# Fitting a minibinder to a pyridoxamine 5'-phosphate oxidase domain

A lysine stands out on one strand of the target, a pyridoxamine 5'-phosphate oxidase N-terminal domain-containing protein from the Terrabacteria group. It offers both a charged tip and a greasy stem to a 78-residue minibinder. Nothing here was made or assayed; all structures and binding effects are predictions.

Target sequence: MPRSLTEPERQAFLAEPRLGVLSVAADDGRPPTIVPVWHHYEPGGDLSFYSHARGRKTGLIERAGAVSFVVKDDAPPYKYVAVEGSLVRTDRPPSADQLAAIARRYLPEDQVQGYVAAELENDLVVYAIRPDRWLSADFGDEDA

Starting binder: SFEEYLAELFLSDGADEAVSIELIALEVLEKFDPFEDDSGEYEVEDINGNIYLVKAERDPYDGDIEFEVTKESDLKRN

The two are predicted to dock like this:
Amino acid sequence: MPRSLTEPERQAFLAEPRLGVLSVAADDGRPPTIVPVWHHYEPGGDLSFYSHARGRKTGLIERAGAVSFVVKDDAPPYKYVAVEGSLVRTDRPPSADQLAAIARRYLPEDQVQGYVAAELENDLVVYAIRPDRWLSADFGDEDA
Amino acid sequence: SFEEYLAELFLSDGADEAVSIELIALEVLEKFDPFEDDSGEYEVEDINGNIYLVKAERDPYDGDIEFEVTKESDLKRN
């Protein structure tokens, strides 16, 4: 039987630079739209990610005002952490510091500045999501 | 196995279709090659025999990959 993670465990798991997916309700009868994003999260705070300001998912996120987001381990023993949350901040345009905070989790440090400079040439937005509900499971722990 | 893992996710914390479809998409994302693929269609089966159809397409405006997941039994009801 899997166990739920404790609050510190799920916060730490979400804080790791794992590739996750966001889902958002579609407003045209289609299934929810699911997209991979790089994210930033620190325990106790909000989850943030960036997107192109005028993509399809961007419109859906702003109309729904809410998303679901999940990260997992890639191999046994499996764990996942999911948050369902409300859109609480939209930064348009984002700052270089916001983009750097996200990118350094996924890129070597010596590539972060160049990446951020290139991305700032695009029309981007950063969203912040307040975690309203947490779900989690750890399938690898024995109950002993 | 992934099929047992998927079935356990449905049962373990009351997670409904939202968490399950996201985890299915994450698994398919490991198979999707963004350097070679602009689209794809995948089937995922759980231990109970449920089949999930995954459609992946690249948004032409922003270049990001988007997924949709549909349980096959739901399509046949419509």

That lysine, K72, met the binder's helix along with target V21, V70 and Y80. The binder's fourth strand ran beside target I34, with nearby acids facing target R30, R56 and K57. Each candidate carried binder mutations and was compared with the template, the best design up to that point.

## 1. V19I/L23I

V19I/L23I was expected to leave binding about the same. In the helix, I19 kept valine's contacts with target Y80 and A82 and also reached L135. I23 covered target V70, K72 and Y80, as leucine had. These similar hydrophobes offered no clear gain, so the template stayed.

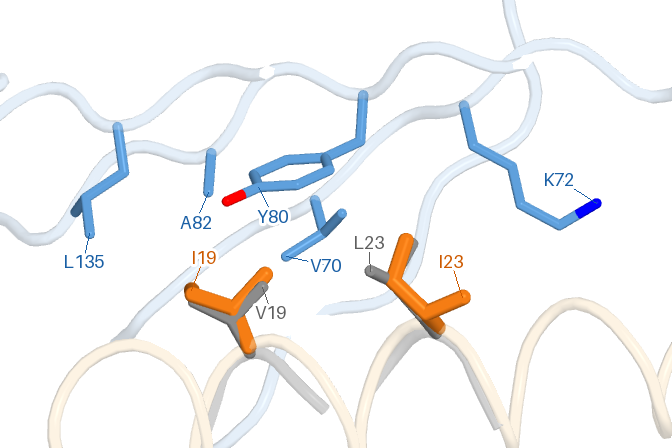
V19I/L23I near target V70, K72, Y80, A82 and L135, with old side chains gray, new ones orange and target residues blue. Throughout, dashed lines are the polar contacts of just the one model drawn; the description keeps to bonds found in a majority of the models.

## 2. E8Y/D59N/F67K

E8Y/D59N/F67K was expected to hurt badly, and the complex could not be modelled reliably. Binder E8 had touched target F139, and D59 had hydrogen-bonded to the target's R56 backbone. F67 had paired backbones with target I34 while covering I34 and P36, a nonpolar patch that probably suits lysine poorly.

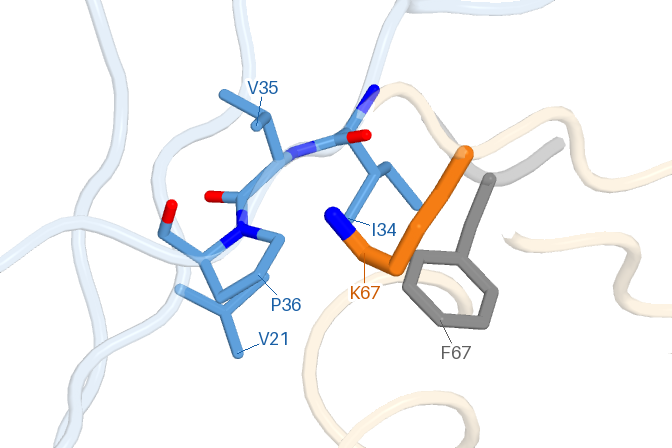
F67K beside target V21, I34, V35 and P36.

## 3. Y5E/D13S/E66L

With Y5E/D13S/E66L, predicted binding fell sharply and the binder's placement became uncertain. Binder D13 had no lasting contact, but Y5 had rested against target Y78 and F139. Leucine also could not replace E66's salt bridge to target R56.

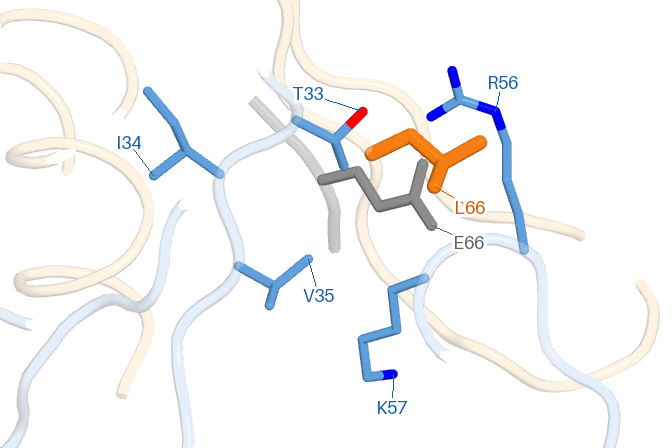
E66L, overlaid on the template's pose, near target T33, R56 and K57.

## 4. A25R/D62R/E66M

A25R/D62R/E66M was expected to do serious harm, leaving no trustworthy pose. A long, charged side chain replaced the helix alanine against target I34. The binder also gave up the acids paired with target K57 and R56, and R62 may have repelled that basic patch.

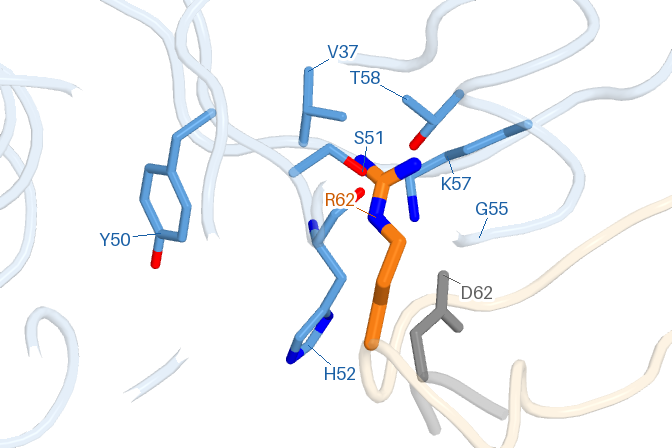
D62R, superimposed on the template's pose, near target H52, G55 and K57.

## 5. E27P/D62E/F67I

For E27P/D62E/F67I, the expected damage was large, with no dependable docking. Proline removed a salt bridge to target K72 and could have distorted the helix. The milder mutations lengthened the acid facing target K57 and shrank the hydrophobe over I34 and P36.

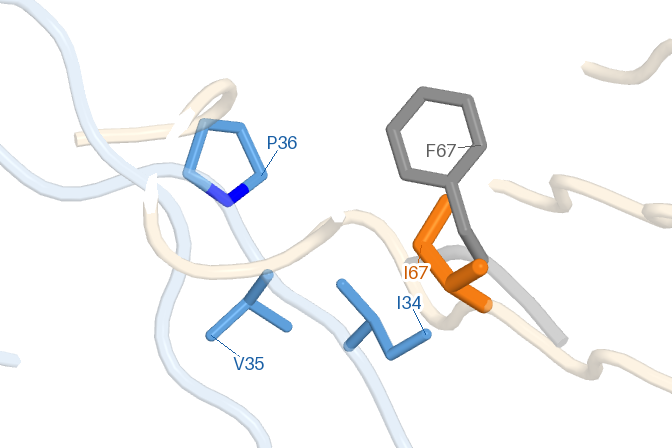
F67I, placed on the template's pose, beside target I34, V35 and P36.

## 6. L9M/E66I

L9M/E66I made little predicted difference and was not kept. M9 only grazed target Y80 and F139, where leucine had nestled. I66 traded the salt bridge to target R56 for simple contact, while binder D64 picked up target V35. That bridge seemed dispensable, so its loss alone is unlikely to explain candidates 3 and 4.

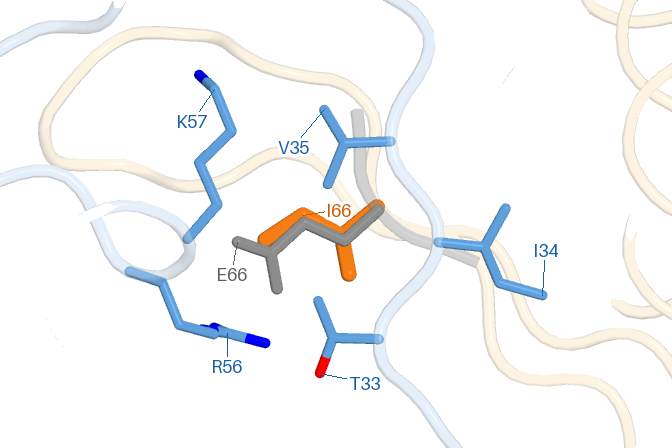
E66I near target T33, V35, R56 and K57.

## 7. L23R/E30G

L23R/E30G was expected to hurt severely, and no convincing pose emerged. Arginine put a positive charge where leucine had lain against target V70, K72 and Y80. Glycine removed a salt bridge to that same lysine and may have loosened the helix.

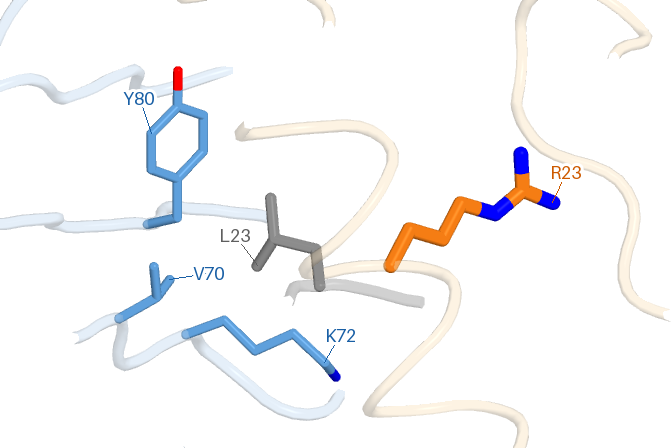
L23R, overlaid on the template's pose, beside target V70, K72 and Y80.

## 8. A15I/I21M

Predicted binding was essentially unchanged by A15I/I21M. I15 leaned on target Y80, which alanine had only brushed. However, M21 left target P32 and hardly reached I34, and binder E22 lost its hydrogen bond to target S23. Gains and losses may have cancelled, and the template stood.

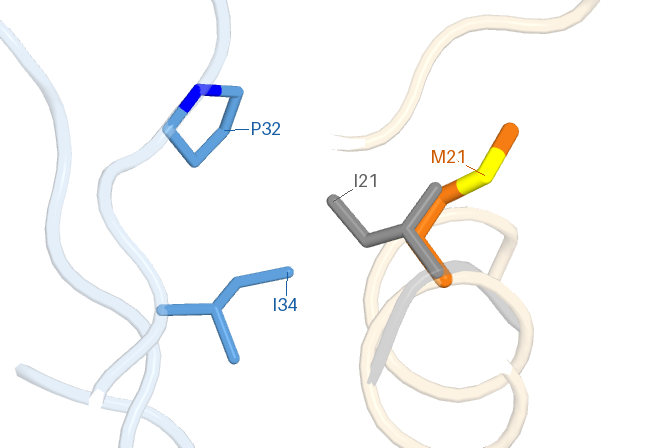
I21M beside target P32 and I34.

## 9. Y5L/A15S/E22V

Y5L/A15S/E22V was expected to hurt greatly, with no reliable placement. Binder Y5 had contacted target Y78 and F139, whereas A15 had been marginal. E22 had hydrogen-bonded to target S23 and S68. Valine cannot do that and is a poor helix former, though its share of the loss was unclear.

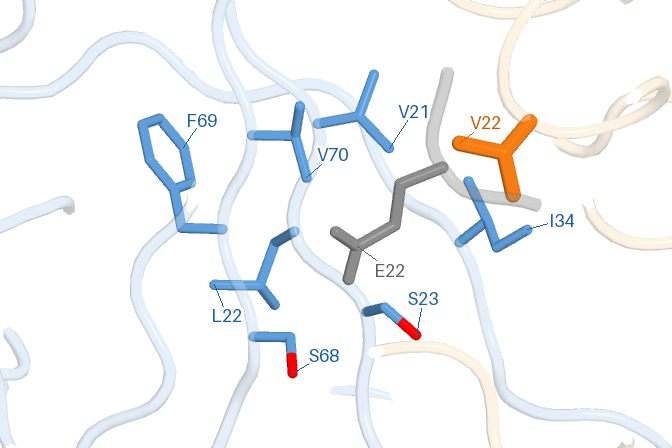
E22V near target V21, S23, S68 and V70.

## 10. Y61W/D62P

Y61W/D62P brought a steep predicted loss and an unresolved pose. Binder Y61 had only skimmed target R54, but D62 had touched target H52 and paired with K57. Proline removed that charge and may have reshaped the loop.

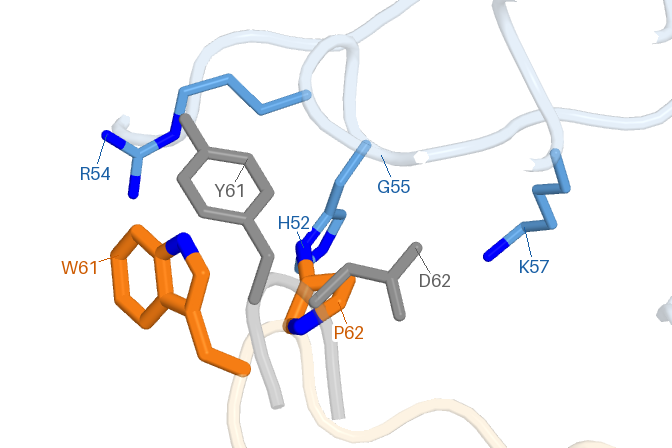
Y61W/D62P near target H52, R54, G55 and K57.

## 11. L26V/E68R

L26V/E68R was expected to hurt. Shorter V26 still met target V21 and K72 but no longer reached G20, V70 or V71. R68 turned a salt bridge with target R30 into a meeting of positive charges. Binder I21 also slipped off target P32 and I34.

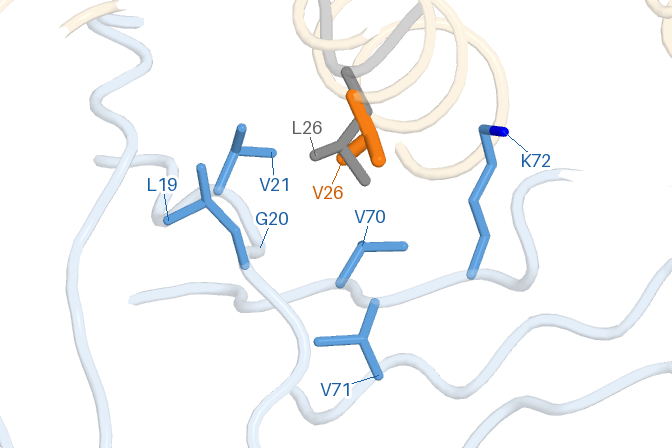
L26V among target G20, V21, V70, V71 and K72.

## 12. L26W/D59K

L26W/D59K was expected to be very damaging, and the binder found no credible position. Tryptophan may have been too bulky for leucine's space between target V21 and K72. Lysine replaced the aspartate bonded to the target's R56 backbone, adding positive charge near a basic patch.

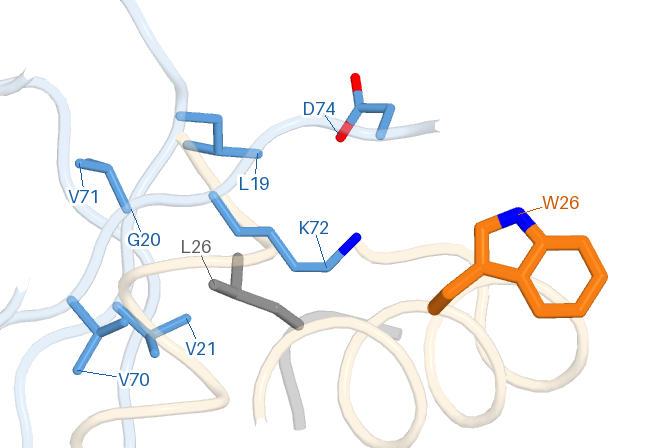
L26W, superimposed on the template's pose, near target V21, V70 and K72.

## 13. Y5L/L29Y

Y5L/L29Y was expected to help and became the template. Y29 kept leucine's contacts with target L19 and P36, perhaps covering them better with its broad ring, and binder L26 now reached target L19 too. L5 let go of target Y78 and F139, and binder E22 lost its bond to target S23. Neither mutation was tested alone, but Y5L was evidently tolerable here.

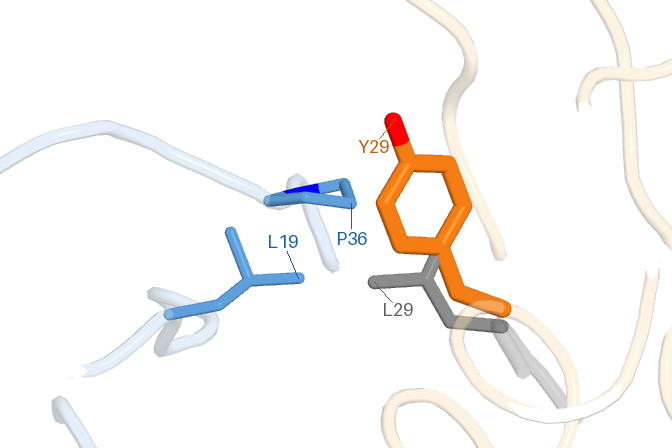
L29Y beside target L19 and P36.

## 14. F2Y/A15E/E22A

On that template, F2Y/A15E/E22A was expected to help further, and all three mutations were carried forward. Position 2 made no lasting contact either way. E15 reached target Y80, lying against it and forming a hydrogen bond that alanine could not. A22 gave up the bond to target S68 but still touched V70. Alanine's preference for helices might explain why this candidate fared better than the one with valine, though their other mutations differed.

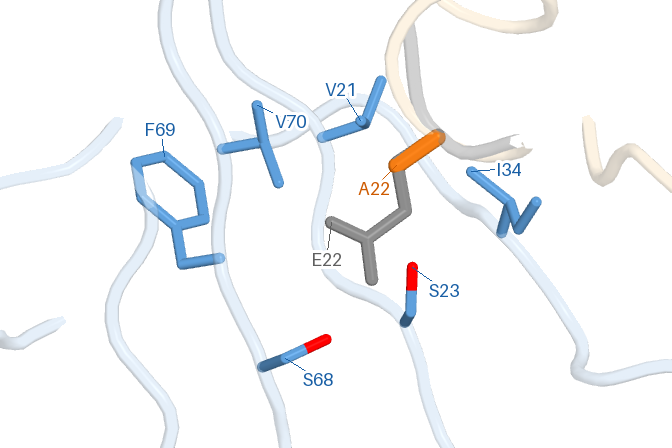
E22A near target V21, S23, S68 and V70.

## 15. Y2L/L26Q

Y2L/L26Q was expected to hurt substantially. L2 reached target K72, and Q26 hydrogen-bonded to the target's L19 backbone while staying against V21 and K72. Yet binder E15 left target Y80, and binder I21 left target P32. A polar amide probably fitted poorly in leucine's greasy seat.

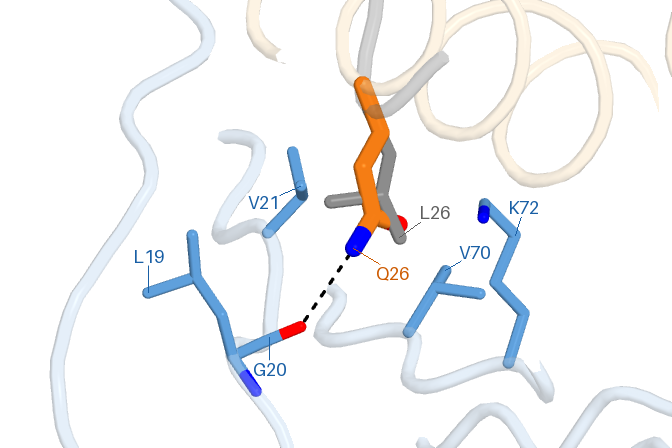
L26Q among target L19, G20, V21, V70 and K72.

## 16. E4D/D16L/L26Q

E4D/D16L/L26Q also carried a heavy predicted cost, this time without a reliable pose. Binder E4 had no regular partner, while D16 had touched target L135 near the like charge of E84. Any relief from removing that acid was apparently outweighed, plausibly by Q26 again.

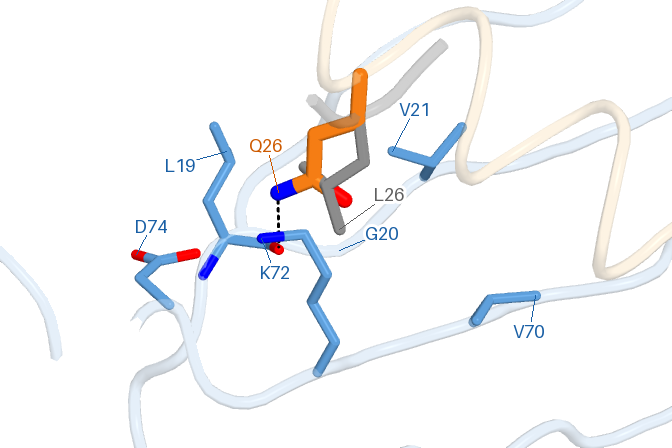
L26Q near target L19, V21, K72 and D74.

## 17. Y2L/V19I

Y2L/V19I was expected to weaken binding. I19 added target A82 and L135 to valine's contact with Y80, and L2 just brushed target Y78. Binder E15, however, lost its hold on target Y80, which may have mattered more.

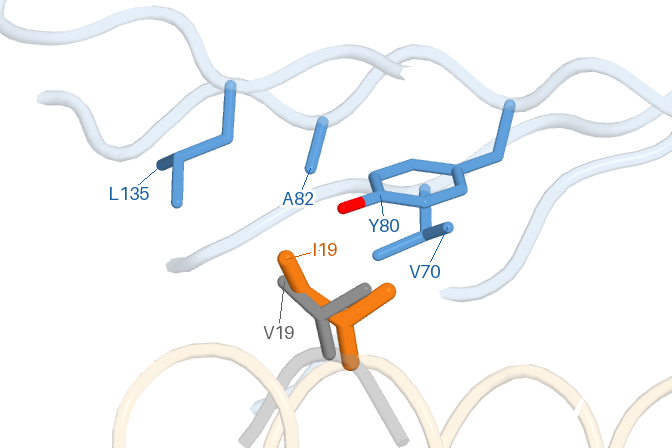
V19I beside target V70, Y80, A82 and L135.

## 18. Y2L/E4D/V19I

Y2L/E4D/V19I was likewise expected to hurt. I19 made the same added contacts, while L2 and D4 made no lasting ones. Binder S1 gained a backbone hydrogen bond to target Y78, but E15 again left target Y80. That bond vanished in every candidate with Y2L, hinting at an indirect role for Y2 that its contacts did not explain.

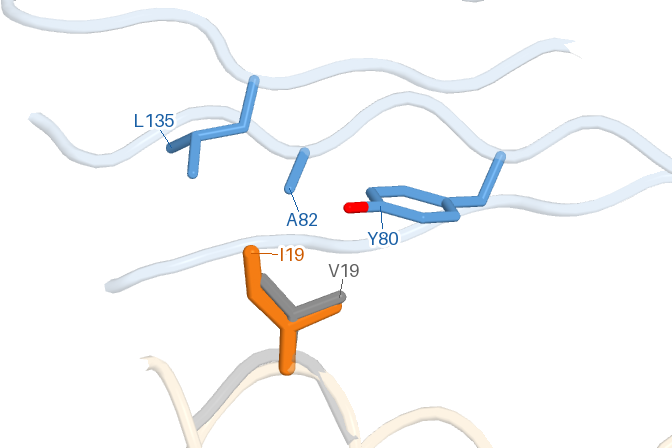
V19I near target Y80, A82 and L135.

## 19. F10A/I21K/E30A

F10A/I21K/E30A was expected to hurt a great deal. The binder shifted, and none of the new side chains held the target. Gone were F10's contacts with target Y78 and F139, I21's with P32 and I34, and E30's salt bridge to K72. Binder E15 lost target Y80 as well.

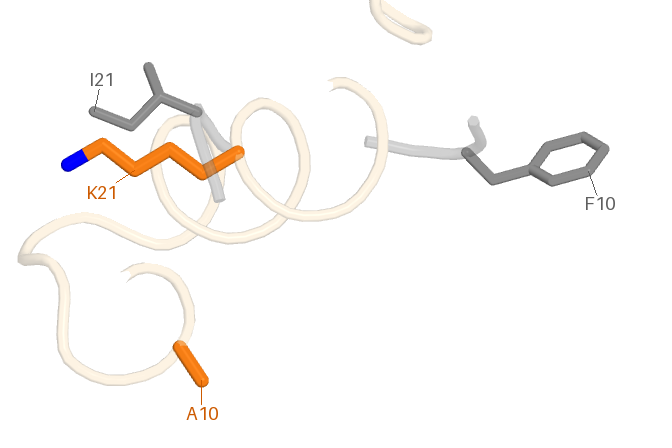
I21K and F10A, with the old binder overlaid on the new pose.

## What this target wants

The best design was candidate 14, combining F2Y/Y5L/A15E/E22A/L29Y. It had a confidently modelled interface and was predicted to bind far better than the start.

Final binder: SYEELLAELFLSDGEDEAVSIALIALEVYEKFDPFEDDSGEYEVEDINGNIYLVKAERDPYDGDIEFEVTKESDLKRN

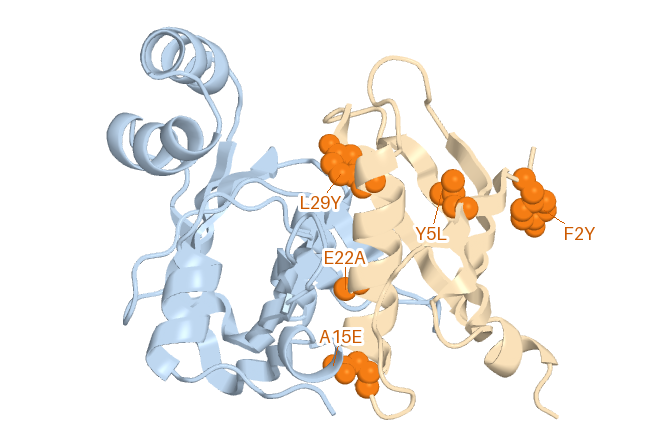
The final complex, with the target pale blue, the binder pale orange and mutated side chains as orange spheres.

Because mutations came in groups, these preferences are inferences. The predictions favor a largely nonpolar helix face: binder I21 and A25 against target I34, a small A22 by V70, L23 and L26 against K72, and Y29 over L19 and P36. Binder F10 supplied a ring for target Y78 and F139, and F67 another for I34 and P36.

Around that core, the predictions favor acids: binder E15 bonded to target Y80, E27 and E30 at K72, D59 at the R56 backbone, D62 and D64 at K57, and E68 at R30. Position 66 appeared more forgiving.

They argue against positive charges on the nonpolar face or near the target's basic residues, prolines at binder positions 27 and 62, and replacing Y2 with leucine. Binder L26 looked best left alone, since every candidate with a smaller, larger or polar residue there was expected to hurt.